# Designing a minibinder for a PqqD family protein

The target is a PqqD family protein from Thermoprotei.

Target sequence: MSGKVATTYERVKELKPSKAGSELGFDGQNYLVALSENDVYALAAGAYYVWSLCNGEKTVEQIVKEITTELSSVSESKEKIEEEELREPVALILEQLARVGLISYK

Starting binder: KKKKKIKILEFIFIFLNGKKYLVFMQAEKDEDGNYYPPSFEIYALDGGEISEKEYEEVAKIAYEEMKKKLQ

A model of the two together, with the target as the first chain:
């Protein structure tokens, strides 16, 4: 335990990610977000959902809980996903969004 | 010389062999509509390590899902 590096979630769980870029609208398949005139991202529904949760007012912990709740409400499936299963994957995905500039931490 | 490119981002949940995965996919599409090979980051939701074979199987499924959405 003590030889284990802190998880990404534990490092960021109290930070409040804030989305960046300008929304250009929905193109029929993806939500377009421009970071600059020549740097445009097409966010599929899942990515857009997570990105839109990053409003600068919610901690990563709260974002994970909201994603967990959303997944539970849209499916009563045999593939239930628990909050603790999402903590590290969601934290890592948020780091990927930060790496490309779609969010920043405060 | 400046090429406008669009980077496509998606999160995909995959169920395979009794395990659950979250896949982060990034792909690029150029001005002519050509897609470039996507990259994947794959996370096992049960916290287990992902073997090379496991990664290849999950990435293949995610790639097929991507192709389906891009048609």
């Amino acid at each position: 335990m003590s030889g284990k590096v802190a998880t990404t979630y534990e490092r960021v769980k109290e930070l409040k990610p804030s989305k960046a870029g300008s929304e250009l609208g929905f193109d029929g398949q993806n939500y377009l977000v421009a970071l600059s005139e020549n740097d445009v991202y097409a966010l599929a529904a899942g990515a857009y959902y997570v990105w839109s949760l990053c409003n600068g007012e919610k901690t990563v912990e709260q974002i994970v809980k909201e994603i967990t709740t959303e997944l539970s409400s849209v499916s009563e499936s045999k593939e239930k996903i628990e909050e603790e299963e999402l903590r590290e994957p969601v934290a890592l995905i948020l780091e990927q969004l930060a790496r490309v500039g779609l969010i920043s931490y405060k | 010389k400046k090429k406008k490119k669009i980077k496509i981002l998606e999160f995909i949940f995959i169920f395979l062999n009794g395990k659950k995965y979250l896949v982060f996919m990034q792909a690029e599409k150029d001005e002519d509509g050509n897609y470039y090979p996507p990259s994947f980051e794959i996370y096992a939701l049960d916290g287990g390590e992902i073997s090379e074979k496991e990664y290849e199987e999950v990435a293949k499924i995610a790639y097929e899902e991507m192709k389906k959405k891009l048609q």

All structures and binding outcomes here are computed predictions, with no measured affinities behind them.

## The binder's first strand and its neighbors

What happens when the binder takes I to V at position 8, F to L at position 15 and L to Y at position 45? The modelled interaction gets weaker. V8 settles against target A42, but L15 does not reach target E79, and the bulkier Y45 keeps target P89 while losing I81 and E85. Thinner coverage of that stretch may be the cost.

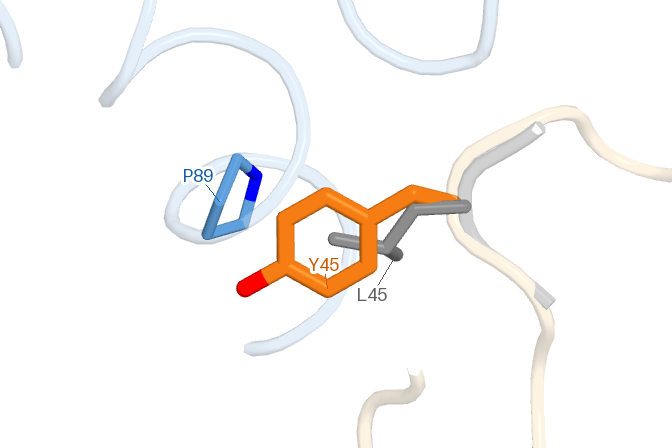
L to Y at position 45 near target P89, with the old binder overlaid on the new pose (old side chain gray, new orange, target blue). Here and below, any dashes link polar atoms that lie close in one sampled model; the discussion ignores those that don't recur across predictions.

How does the starting binder fare with L to K at position 9, E to L at position 10 and L to Y at position 70? It is expected to be a far weaker binder, and no reliable pose emerges. L9 lay against target Y41 and L43, a nonpolar setting that probably suits lysine poorly.

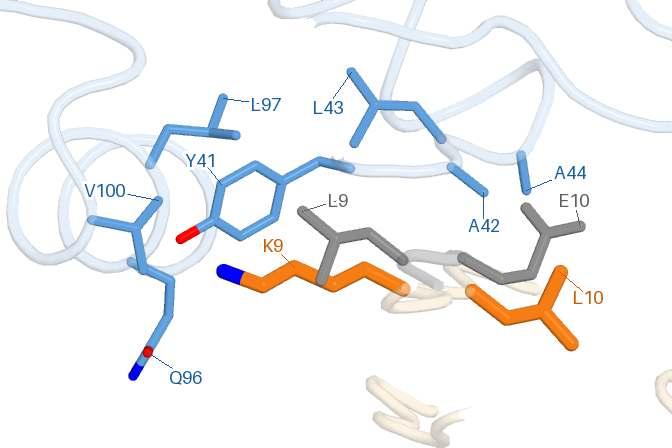
L to K at position 9 and E to L at position 10, near target Y41, L43 and A44.

What about F to N at position 11 with L to M at position 22? The pair is predicted to strengthen binding and is carried forward. N11 gives up phenylalanine's contacts around target A47, I93 and L97, while flexible M22, on the second strand, adds target L92 to P89 and I93. The pose shifts, bringing binder F13 onto target P89 and binder F24 onto target L92. A better fit along this target helix may outweigh the losses.

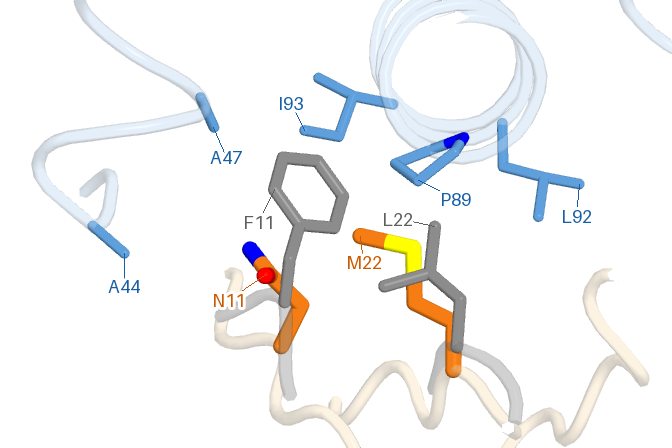
F to N at position 11 and L to M at position 22 near target A47, L92 and I93, with the old binder overlaid on the new pose.

How does this design respond to K to Y at position 7, E to L at position 10 and E to T at position 41? It comes out far behind in the prediction. Y7 trades a salt bridge with target D39 for a hydrogen bond, L10 drops the hydrogen bond to target N30, and T41 loses the salt bridge with target R99. Poorer charge pairing is a plausible cause.

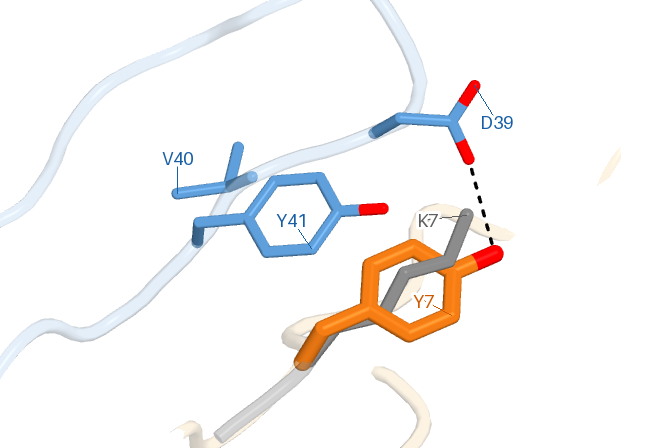
K to Y at position 7 beside target D39, V40 and Y41.

What follows from L to R at position 9, E to V at position 10 and F to Y at position 24? The predicted effect is strongly negative, and the binder cannot be placed with confidence. A charge again replaces the leucine beside target L43, though the other mutations may contribute.

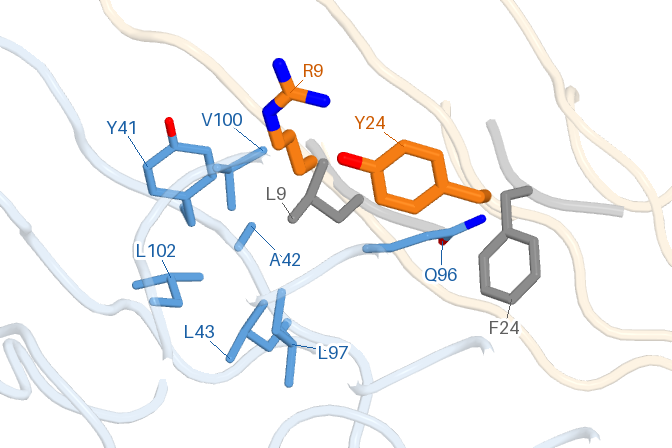
L to R at position 9 and F to Y at position 24, near target L43, Q96 and L97.

Where do K to D at position 4, N to F at position 11 and M to R at position 22 leave the binder? The modelled interaction gets much weaker. In a shifted pose, F11 regains target I93 and L97, but R22 loses target I93, and binder K7 loses its salt bridge with target D39. Arginine may be too polar for the patch methionine covered.

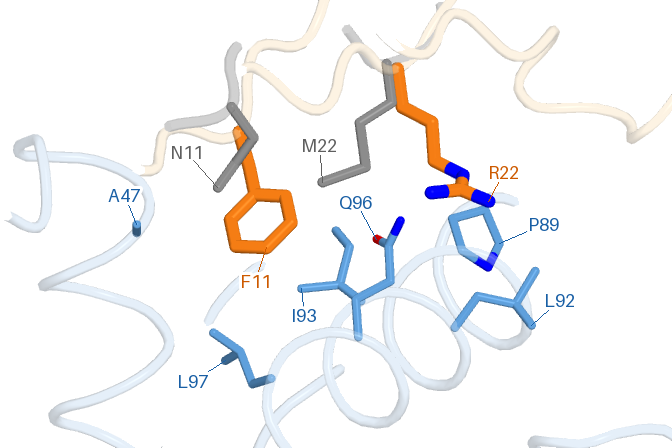
M to R at position 22 and N to F at position 11 near target P89, I93 and L97, with the old binder overlaid on the new pose.

What is the effect of L to N at position 9, E to R at position 10 and N to R at position 11? These mutations are predicted to weaken binding greatly and leave no dependable pose. Asparagine is neutral, so losing leucine's nonpolar contact may matter even without a charge at position 9, although the new arginines cloud that reading.

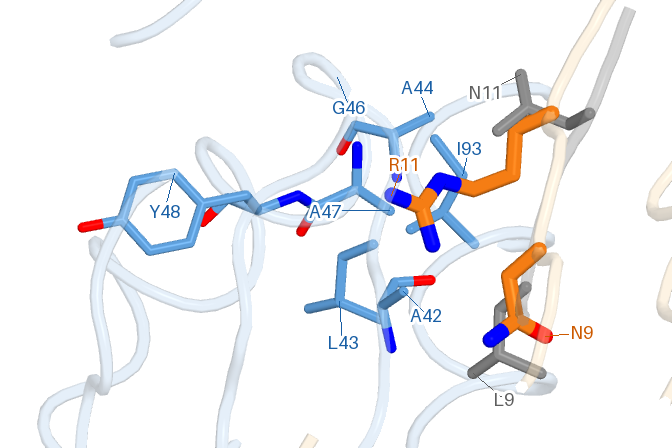
L to N at position 9 and N to R at position 11, overlaid on the earlier pose near target L43, A44 and A47.

How about K to P at position 5, K to H at position 7 and F to K at position 24? A much weaker binder is expected. H7 keeps the backbone pairing with target V40 and A42 but not the salt bridge with D39. K24 leaves target I93, and binder Y43 loses its hydrogen bonds to target Q96 and R99. Either region could be responsible.

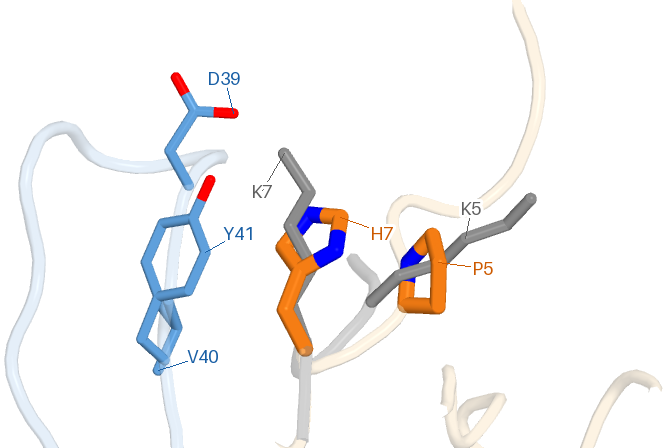
K to H at position 7 and K to P at position 5, beside target D39, V40 and Y41.

What do K to W at position 4 and F to N at position 24 do? Predicted binding stays about the same, and the best design so far stands. W4 makes no lasting contact. N24 touches target Q96 and hydrogen-bonds to the backbone of L92, while binder N11 reaches target I93 and Q96, perhaps making up for the missing ring.

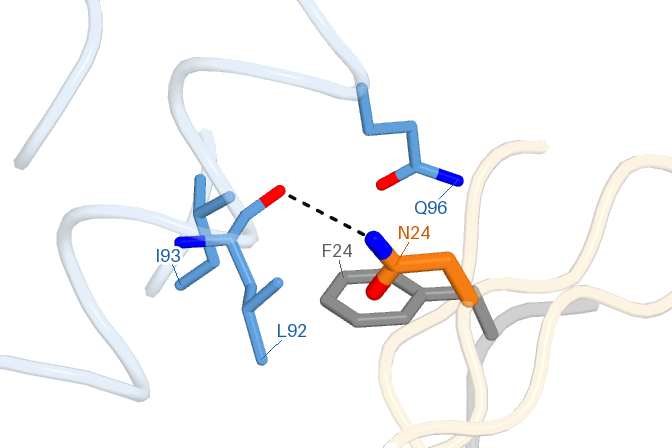
F to N at position 24 near target L92, I93 and Q96.

What comes of L to R at position 9 with E to A at position 10? The design falls far behind in the prediction, with no trustworthy pose. This fits a need for leucine against target L43, though position 10 changes too.

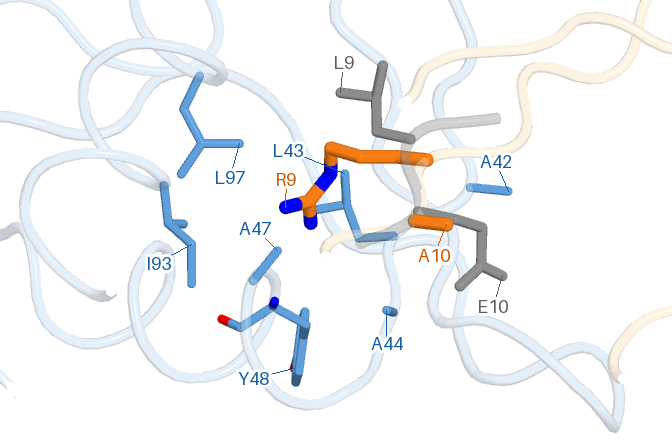
L to R at position 9 and E to A at position 10, overlaid on the earlier pose near target A42, L43 and A44.

## The strands facing target Q96 to V100

How does the binder fare with K to S at position 2, P to E at position 38 and E to D at position 41? It comes out ahead in the prediction and becomes the best design so far. The shorter D41 keeps the salt bridge with target R99 but drops the hydrogen bond to Q96, while S2 and E38 make no regular contact. The contacts do not explain the gain.

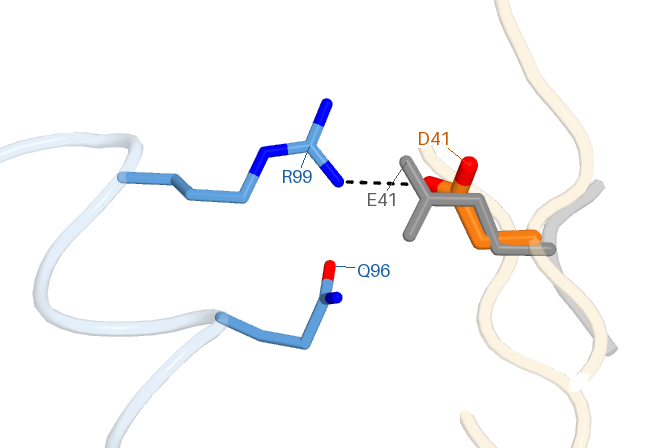
E to D at position 41 near target Q96 and R99.

What happens on adding K to R at position 19, Q to I at position 26 and A to V at position 27? The modelled interaction gets stronger, and all three are kept. Of these residues, only I26 even grazes the target, at V100. Elsewhere, binder S2 hydrogen-bonds to target N38, and binder K69 makes a backbone hydrogen bond with target Q29. Isoleucine and valine favor strands, so they may help indirectly by steadying the sheet.

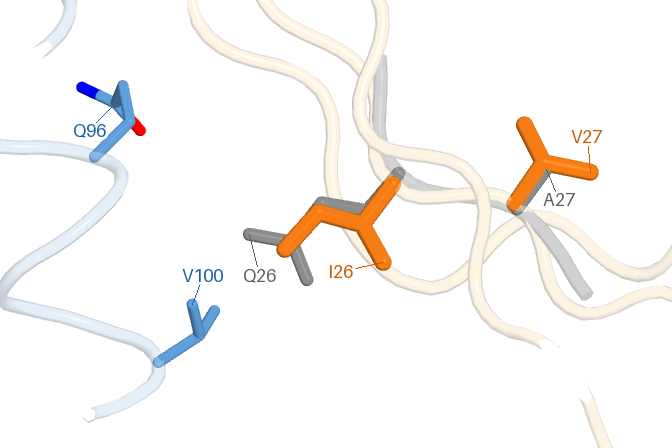
Q to I at position 26 and A to V at position 27, near target Q96 and V100.

## The binder's N-terminal segment

What results from K to L at position 4 with Y to H at position 36? The predicted effect is negative. L4 gains a nonpolar contact with target V40 and H36 stays off the interface, but the hydrogen bond between binder K69 and target Q29 disappears.

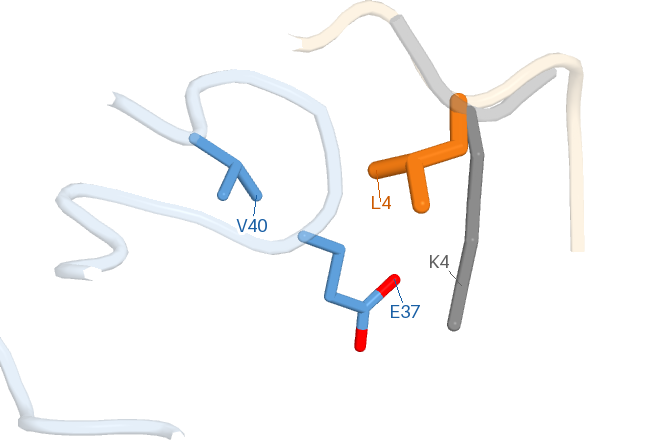
K to L at position 4 near target E37 and V40.

What if K to L at position 4 comes with F to M at position 40 and E to D at position 52? This set is predicted to weaken binding. L4 again meets target V40, and neither M40 nor D52 engages the target. Here binder Y43 loses its hydrogen bond to target Q96.

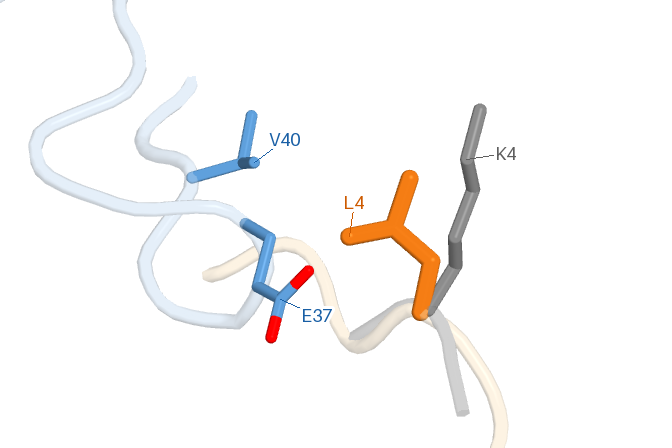
Target E37 and V40 beside the binder's K to L at position 4.

And K to L at position 4 with Y to F at position 21 and F to M at position 40? The result is expected to be a weaker binder. L4 rests on target V40 and the other two sit off the interface, so the contacts offer no explanation.

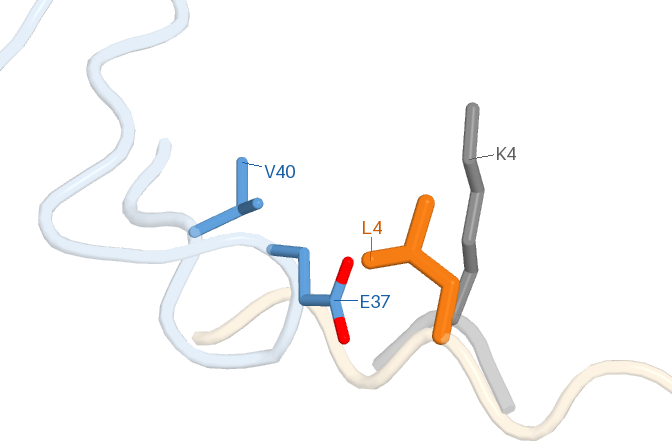
The K to L mutation at position 4, with target E37 and V40.

How do K to L at position 4, Y to F at position 21 and K to I at position 67 compare? The modelled interaction gets far weaker. L4 touches target V40, but binder S2 and K69 lose their hydrogen bonds to target N38 and Q29. L4 is common to these four designs, yet is never tried alone.

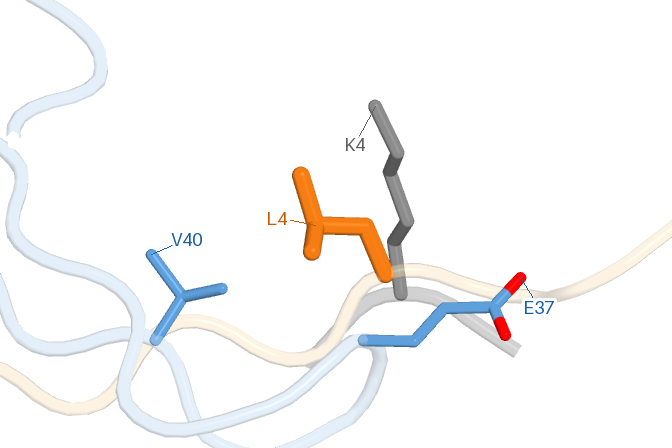
Binder position 4, changed from K to L, near target E37 and V40.

What is the outcome of S to V at position 2, E to P at position 10 and I to K at position 26? Binding is predicted to weaken sharply, and the pose is uncertain. Valine lacks the hydroxyl of S2, which bonded to target N38, and proline may distort the strand that pairs with the target.

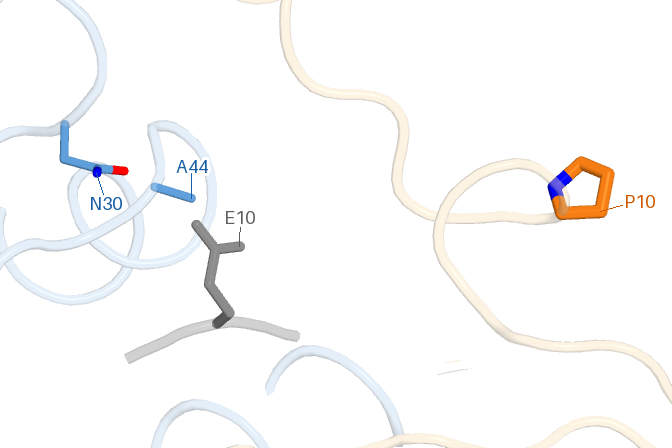
E to P at position 10, overlaid on the earlier pose near target N30 and A44.

## The target helix around L92

What do F to K at position 24 and G to H at position 47 bring? The design lands far behind in the prediction. H47 gains target T7 and E88, but K24 loses target I93 and sits near the like charge of R99. Repulsion may contribute, and, as with the earlier K24, binder Y43 loses its hydrogen bond to target Q96.

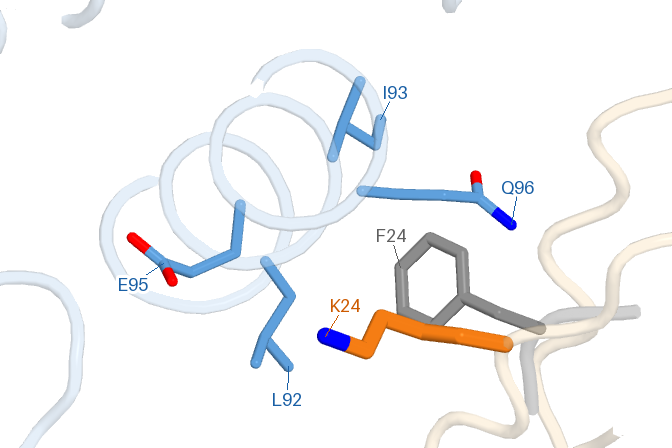
F to K at position 24 near target L92, I93, E95 and Q96.

## The whole interface

The overall best design carries S2, N11, R19, M22, I26, V27, E38 and D41. It is expected to be a far stronger binder than the start, with a confidently predicted interface.

Final binder: KSKKKIKILENIFIFLNGRKYMVFMIVEKDEDGNYYPESFDIYALDGGEISEKEYEEVAKIAYEEMKKKLQ

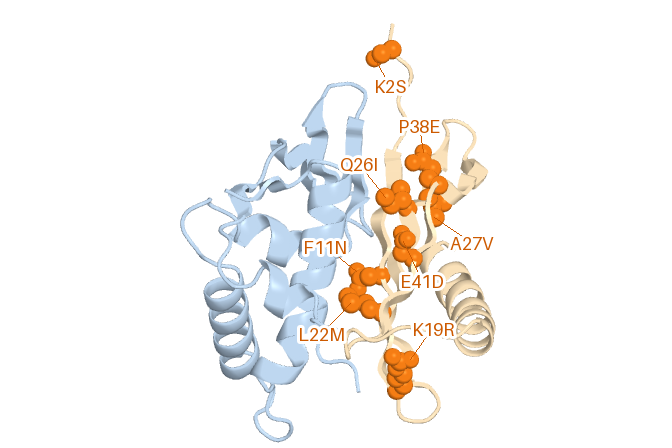
The final complex, with the target pale blue, the binder pale orange and the changed side chains as orange spheres.

The predictions favor a first strand that pairs its backbone with target V40 and A42, with binder K7 lying on target Y41 and nonpolar L9 on target L43. They also favor hydrophobic cover for target P89, L92 and I93, supplied by binder F13, M22, F24 and L45, although asparagine at position 24 is tolerated in one design. Around this patch, binder K20 and D41 offer opposite charges to target E85 and R99, and binder Y43 hydrogen-bonds to target Q96 and R99.

The predictions disfavor charged or polar residues at binder position 9, replacing K7, proline at 10, arginine at 22, lysine at 24 and leucine at 4. Each caution is an inference, since every design changes several residues together.